# Changes to a nanobody against a BON domain protein

Target, BON domain protein from Roseimaritima: MQRPDEILARVDSALKTHPHLRRVLVKSQHQEDRVVLSGSVDTFFLKQMAQEAVRDIPGVDEIDNQLSVDYLP
Binder, starting nanobody: QVKLEESGGGLVQAGGSLRLSCAASGRTDSIDIMGWFRQTPGKERELVAAITTESGSTHYADSVKGRFTISRDNAKSTVYLQMNSLKPEDTAVYYCAAINLDLTEEYWGPGTQVTVSS

The predicted pose of the binder on its target:
């Protein structure tokens, strides 16, 4: 069982180095054995990509994807 | 404008295989990522697989890893989803999707039904 702060550090690193997510402000928190993603993205596609990129990270099992999709005018 | 058109869906027995195709037309040079989503009644569309146009990097949902393969034709704006070892749980409408270079616009095909019988 890995510590929550170690899991979040890997999540943060993956988001910061991801070629399509590093320019998007995705925040992560660890709550009650799940990783919570928050912030805003411009497309549903990107929302779901962020979730699956985080799911691949060792120690991440449950994800609460709270990203909002705010389409630009 | 980008237009996406899926083909290859149908009825298949469990353990079987299908290959989906998605042809993109229009301003296809603006596409950065293409992928496949699927949807069952009462649920939100879920990402199945994605591929980047620049590097060819791929991503898969855990539920399909080792069974599905996304690929693209370098000469054409076409992506494929090879679906092997199909299970009844894979039954869904499969949508091709694309997102532009600045990640602000997304495009969706009309969807193709995949039905896996037990």
């Amino acid at each position: 069982m890995q510590r929550p702060d170690e899991i979040l550090a890997r999540v943060d690193s993956a988001l910061k180095t991801h070629p399509h997510l590093r320019r998007v402000l995705v925040k992560s928190q660890h709550q009650e054995d799940r990783v919570v993603l928050s912030g805003s993205v411009d497309t549903f596609f990107l929302k779901q990509m962020a979730q699956e990129a985080v799911r691949d990270i060792p120690g991440v099992d449950e994800i609460d994807n709270q990203l909002s999709v705010d389409y630009l005018p | 404008q980008v237009k996406l058109e899926e083909s290859g869906g149908g009825l298949v027995q469990a353990g079987g295989s299908l290959r989906l195709s998605c042809a993109a037309s229009g301003r296809t040079d603006s596409i950065d990522i293409m992928g496949w989503f699927r949807q069952t009644p009462g649920k939100e569309r879920e990402l199945v697989a994605a591929i980047t146009t620049e590097s060819g990097s791929t991503h898969y949902a855990d539920s399909v890893k080792g069974r599905f393969t996304i690929s693209r034709d370098n000469a054409k704006s076409t992506v494929y989803l090879q679906m092997n070892s199909l299970k009844p749980e894979d039954t869904a409408v499969y949508y091709c999707a694309a997102i532009n270079l600045d990640l602000t616009e997304e495009y969706w095909g009309p969807g193709t039904q995949v039905t896996v019988s037990s």

Residue numbers ran sequentially along each chain, so the nanobody's do not follow an antibody scheme. Every structure and every binding call below came from computation, with no laboratory measurement behind it.

## The site

The nanobody sat over a target surface built from helix residues (among them H20, R23, F44, F45, L46, Q48, M49, E52 and D56) and nearby loop residues (including H18, D42, T43, Y71 and L72). The middle was greasy and aromatic, around F44, F45 and M49. Polar and charged groups lay around it.

In the starting model, binder residues I33 (CDR1), A50 (CDR2), and A97 and I99 (CDR3) all met F45. Framework residues F37, E44, R45 and W108 covered F44. D32 hydrogen-bonded to H20, K65 formed a salt bridge with D56, and E106 in CDR3 bonded to the backbone of F44 and F45 and to Y71. This design was the first parent.

## T104V

The first change was T104->V, near the end of CDR3. In the parent, T104 rested against the target's L72. For the T104V variant, we'd expect binding to be much weaker than the parent's. The model found no placement it could trust, so there were no new contacts to read. Valine is close to threonine in size but lacks the hydroxyl, so losing that polar group may have mattered, although the parent's contacts showed no bond that depended on it. The parent stayed.

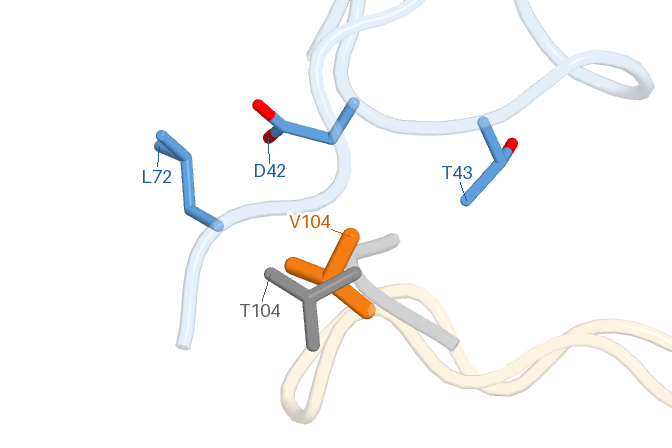
T104V in close-up, old side chain gray and new one orange, with target residues D42, T43 and L72 in blue. Here and below, any dashes link polar atoms that lie close in one sampled model; the text follows the consensus of the predictions, so the two can differ.

## T104S

The same threonine, still lying on L72, was next changed to serine: T104->S. Here T104S was predicted to lower binding, by a plain margin. S104 kept L72 and gained a hydrogen bond to D42. Elsewhere, D32 lost its bond to H20, and L101 replaced L103 against H20 and L46. The local gain probably did not make up for that rearrangement. The parent stayed.

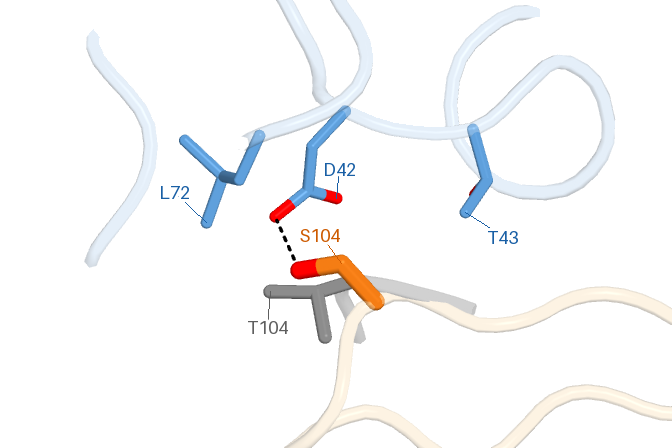
T104S in close-up, with target residues D42, T43 and L72.

## E106A

E106->A was made late in CDR3. The parent's glutamate touched T43, F44 and Y71, and its side chain hydrogen-bonded to the backbone of F44 and F45 and to Y71. For the binder carrying E106A, the predicted association with the target was strongly disfavored relative to the parent. No reliable pose came back. Alanine's side chain cannot form hydrogen bonds, so the likely cause was the loss of that whole set. The parent stayed.

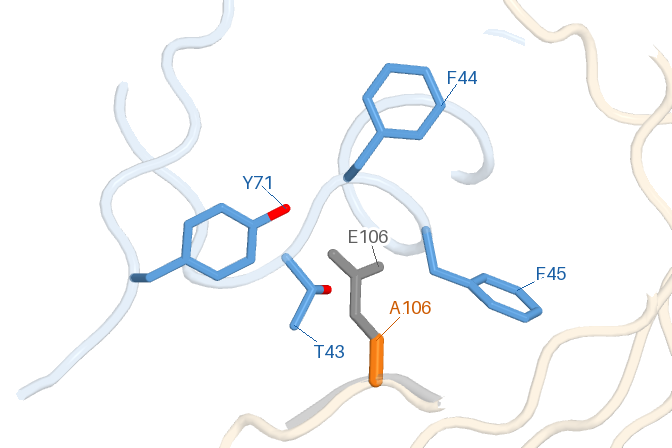
E106A laid onto the earlier design's pose, with target residues T43, F44, F45 and Y71.

## G35S

G35->S fell at the end of CDR1, where the parent's glycine only grazed F45. Comment attached to G35S: predicted to hurt binding, plainly but not drastically. S35 still only grazed F45, and the differences lay elsewhere. L47 moved onto F45 and off E52, H59 reached M49, and L101 reached H20, while I33 left M49 and D32 lost its bond to H20. Serine is larger than glycine, which may have disturbed the neighboring residues. The parent stayed.

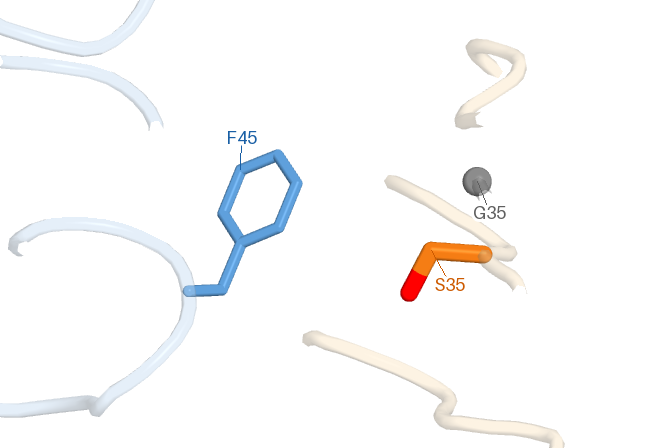
G35S in close-up, with target residue F45.

## T104R

Position 104 was tried again with a long, positively charged side chain, T104->R, in place of the threonine on L72. Introduce T104R and what you get is a predicted decline in binding, again a plain one. R104 formed a salt bridge with D42, as opposite charges would suggest, but gave up L72. D32 again lost its bond to H20, and L101 took over L103's place on L46 while the contact with H20 went. The new charge pair probably cost more than it returned. The parent stayed.

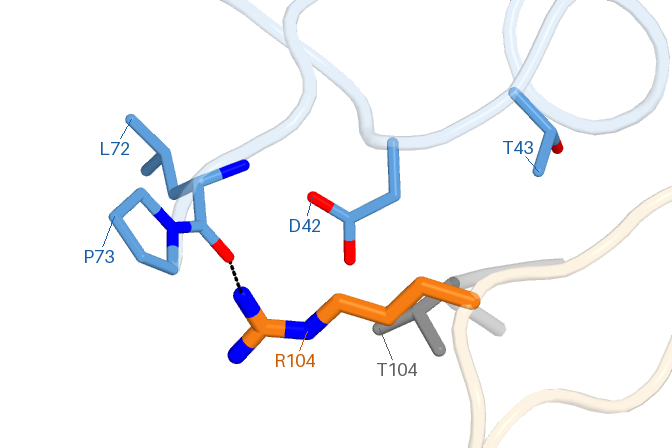
T104R in close-up, with target residues D42, T43, L72 and P73.

## T53W

T53->W put a large aromatic ring in CDR2, at a position with no lasting contact to the target. For the T53W variant, we'd expect binding to be on par with the parent's. W53 found no lasting contact either, so the side chain probably pointed away from the interface. The parent stayed.

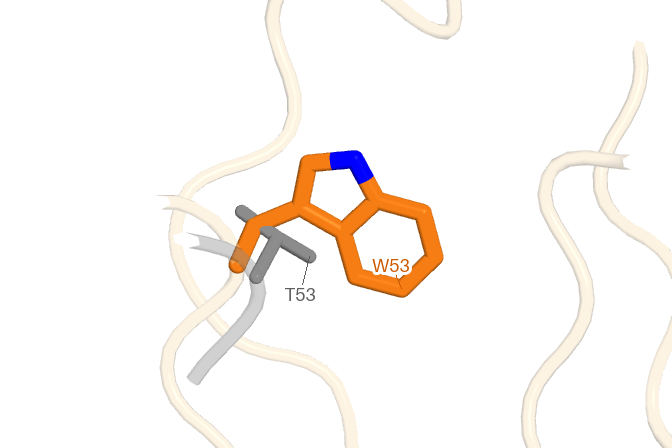
T53W in close-up, with no target residue near enough to be drawn.

## I99L

I99->L swapped one greasy side chain for another in the middle of CDR3. In the parent, I99 lay against T43 and F45. Here I99L was predicted to raise binding, by a plain margin. L99 met the same two residues, while T52 lost H20 and L103 lost L46. The contact list therefore did not explain the gain; a better fit of the leucine is possible but was not shown. The I99L design became the parent.

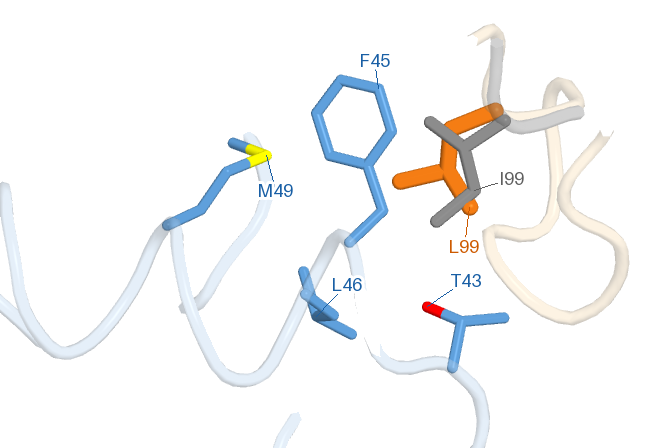
I99L in close-up, with target residues T43, F45, L46 and M49.

## E106T

In the new parent, E106 still touched T43, F44 and Y71 and still bonded to Y71 and to the backbone of F44 and F45. The change was E106->T. For the binder carrying E106T, the predicted association with the target was strongly disfavored relative to the parent. The model again settled on no dependable pose. Threonine is polar but shorter and uncharged, so it probably could not replace the glutamate's bonds. The I99L design stayed the parent.

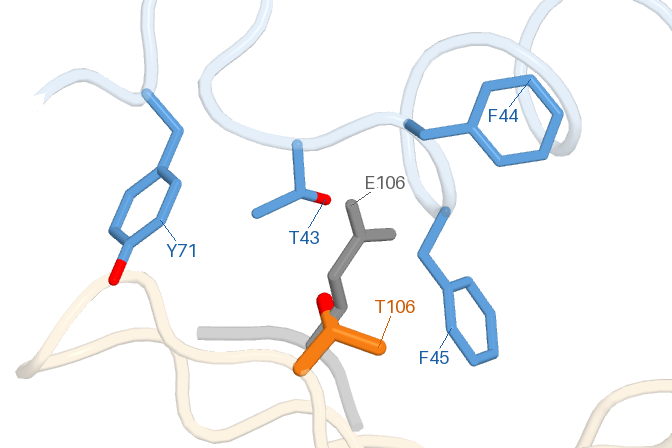
E106T in close-up, with target residues T43, F44, F45 and Y71.

## T52D

T52->D brought a negative charge into CDR2, where T52 had only skimmed H20. Comment attached to T52D: predicted not to matter for binding. D52 did hydrogen-bond to H20 and sit against it, and L103 regained L46. Since D32 already bonded to H20, a second acid there may have added little. The parent stayed.

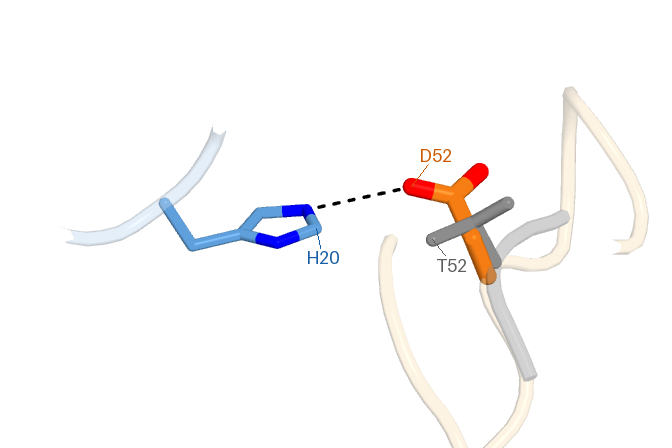
T52D in close-up, with target residue H20.

## I33P

I33->P was made in CDR1, where the parent's isoleucine covered F45 and M49. Introduce I33P and what you get is a predicted improvement in binding, a plain one. P33 kept F45 and M49 and added H20, which D32 now also leaned on. L47 gained contact with Q48, including a hydrogen bond from its own backbone, while R45 lost F44 and its backbone bond to Q48, and H59 lost E52. Proline is rigid and nonpolar, which may have suited this greasy patch. The design with I99L + I33P became the parent.

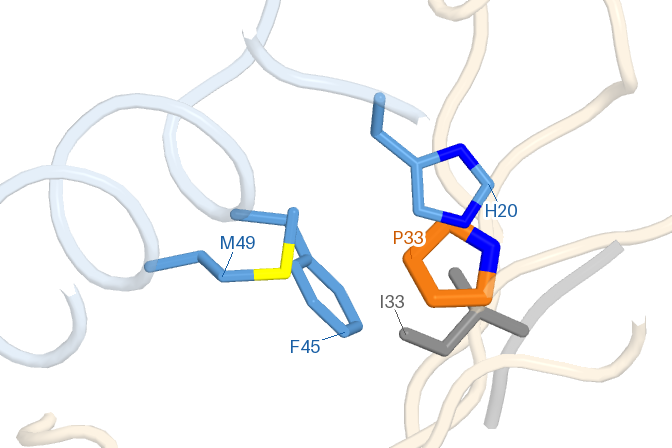
I33P in close-up, with target residues H20, F45 and M49.

## E105Q

E105->Q removed a negative charge from CDR3 while keeping nearly the same size. E105 had only brushed T43. For the E105Q variant, we'd expect binding to be on par with the parent's. Q105 brushed T43 in the same way, so the charge probably had no important partner here. The parent stayed.

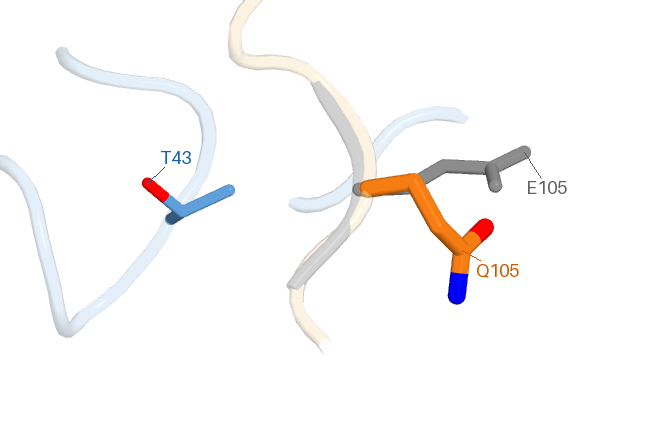
E105Q in close-up, with target residue T43.

## E106D

E106->D kept the acid but shortened the side chain. The parent's E106 touched T43 and F44 and bonded to Y71 and to the backbone of F44 and F45. Here E106D was predicted to lower binding, by a plain margin. D106 kept both backbone bonds but lost the one to Y71, and touched F45 instead of F44. L47 also lost its backbone bond to Q48, A50 left F45, and H59 lost a bond to H18. The shorter acid probably could not serve every partner at once. The parent stayed.

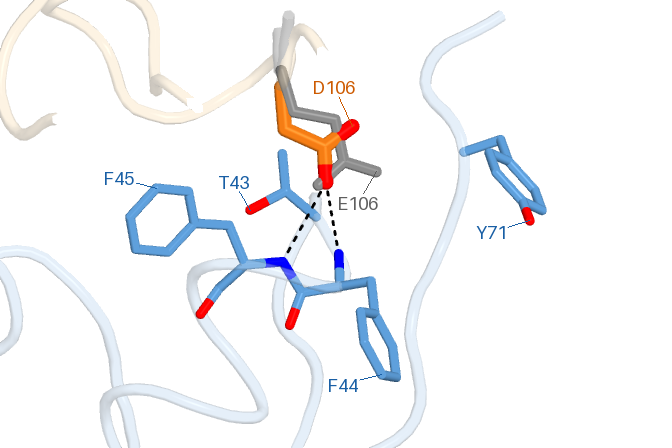
E106D in close-up, with target residues T43, F44, F45 and Y71.

## H59Y

H59->Y was made in CDR2. The parent's histidine hydrogen-bonded to H18 and lay on M49 and A53. For the binder carrying H59Y, the predicted association with the target was disfavored relative to the parent, plainly. Y59 did little more than graze D56, and L47 lost its backbone bond to Q48. Tyrosine is larger, and probably could not settle where the histidine had been. The parent stayed.

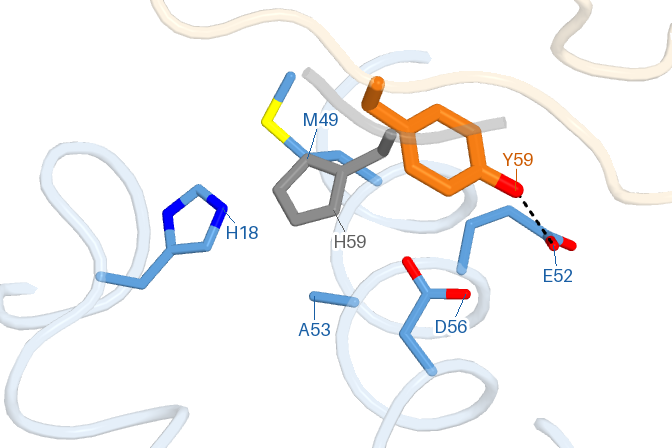
H59Y in close-up, with target residues H18, M49, E52, A53 and D56.

## L99F

L99->F returned to the middle of CDR3, where the parent's leucine now covered T43, F45 and L46. Comment attached to L99F: predicted to hurt binding, and by a lot. No trustworthy pose emerged. Phenylalanine is bulkier than leucine, so there may have been no room for the ring. The parent stayed.

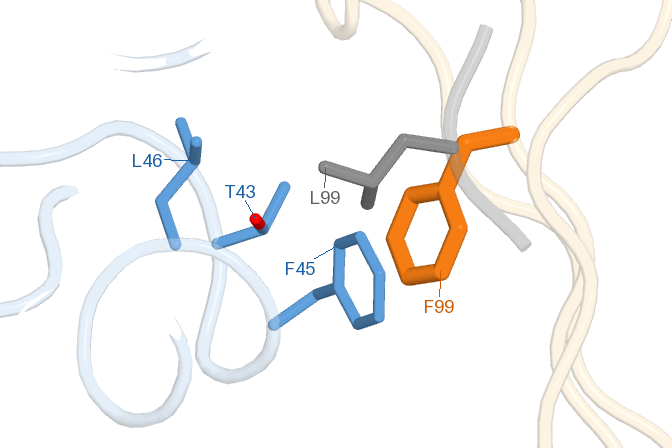
L99F in close-up, with target residues T43, F45 and L46.

## L99V

L99->V made the same side chain smaller, starting from the same contacts with T43, F45 and L46. Introduce L99V and what you get is a predicted improvement in binding, a plain one. V99 kept only F45. Fewer contacts do not explain a gain; a compact side chain may simply have fitted better. The design with I33P + I99V, counted from the start, became the parent.

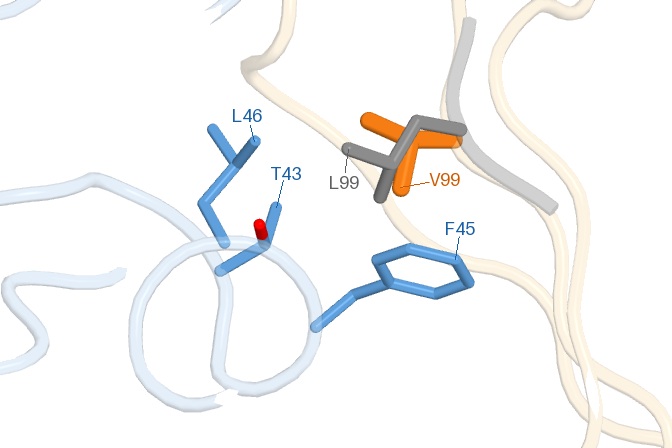
L99V in close-up, with target residues T43, F45 and L46.

## L103I

L103->I exchanged two greasy residues of equal size but different branching, in CDR3. The parent's L103 lay on H20, R23 and L46. For the L103I variant, we'd expect binding to be much weaker than the parent's. I103 kept no lasting contact. L101 lost its backbone bond to R23, L47 lost its own to Q48, and T52 left H20; new touches by P33 on L46, L101 on H20 and T104 on D42 did not compensate. Shape, rather than greasiness, was the likely problem. The parent stayed.

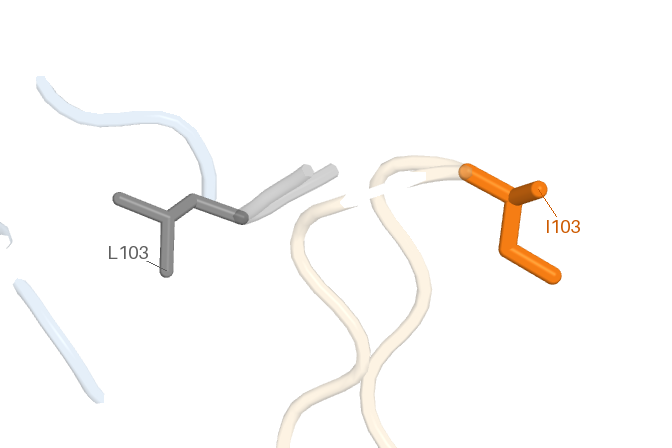
L103I, with the old binder laid onto the new pose and no target residue near enough to be drawn.

## E54D

E54->D shortened an acid in CDR2 that had no lasting contact with the target. Here E54D was predicted to keep binding steady. D54 only skimmed P19, so little at the interface had changed. The parent stayed.

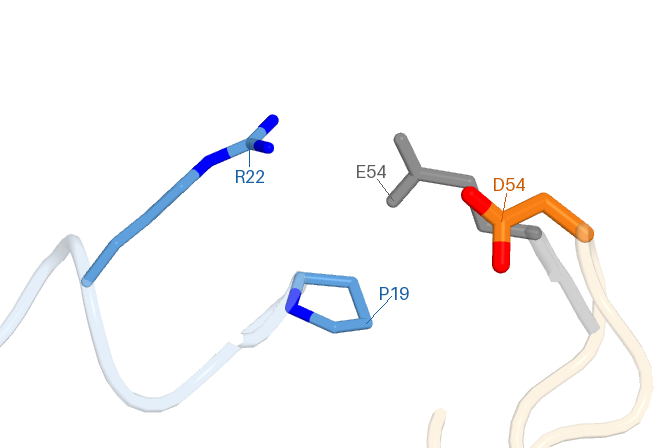
E54D in close-up, with target residues P19 and R22.

## The best design

The best design overall was the start with I33P + I99V, predicted to bind far better than the start itself.

Binder, final nanobody: QVKLEESGGGLVQAGGSLRLSCAASGRTDSIDPMGWFRQTPGKERELVAAITTESGSTHYADSVKGRFTISRDNAKSTVYLQMNSLKPEDTAVYYCAAVNLDLTEEYWGPGTQVTVSS

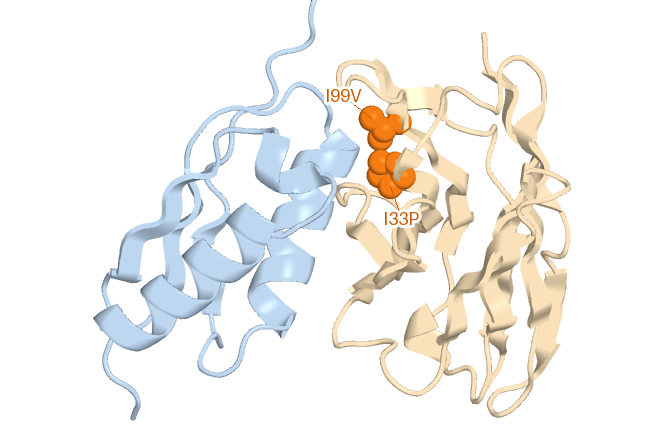
The whole final complex, target pale blue and binder pale orange, with the side chains that differ from the start as orange spheres.

## What this target wants from a binder

The predictions favor a glutamate at 106, long enough to bond to Y71 and to the backbone of F44 and F45 together. Aspartate was predicted to be weaker, and alanine and threonine much weaker.

Against F45, they favor a compact, greasy side chain at 99. Leucine improved on isoleucine, and valine on leucine, though valine and isoleucine were never compared in the same parent. Phenylalanine is one to avoid. Proline is favored over isoleucine at 33, beside H20, F45 and M49.

Leucine at 103 is favored for covering H20, R23 and L46, and even isoleucine was a poor substitute. Histidine at 59, near H18, M49 and A53, is favored over tyrosine, and glycine at 35 over serine. Threonine at 104 is favored over valine, serine and arginine. Reaching for D42 from there did not pay, even when a bond or salt bridge formed.

Positions 52, 53, 54 and 105 tolerated the single change tried at each, so they look like poor places to seek large gains. A new contact is not enough by itself: several variants gained one and were still predicted to bind less well.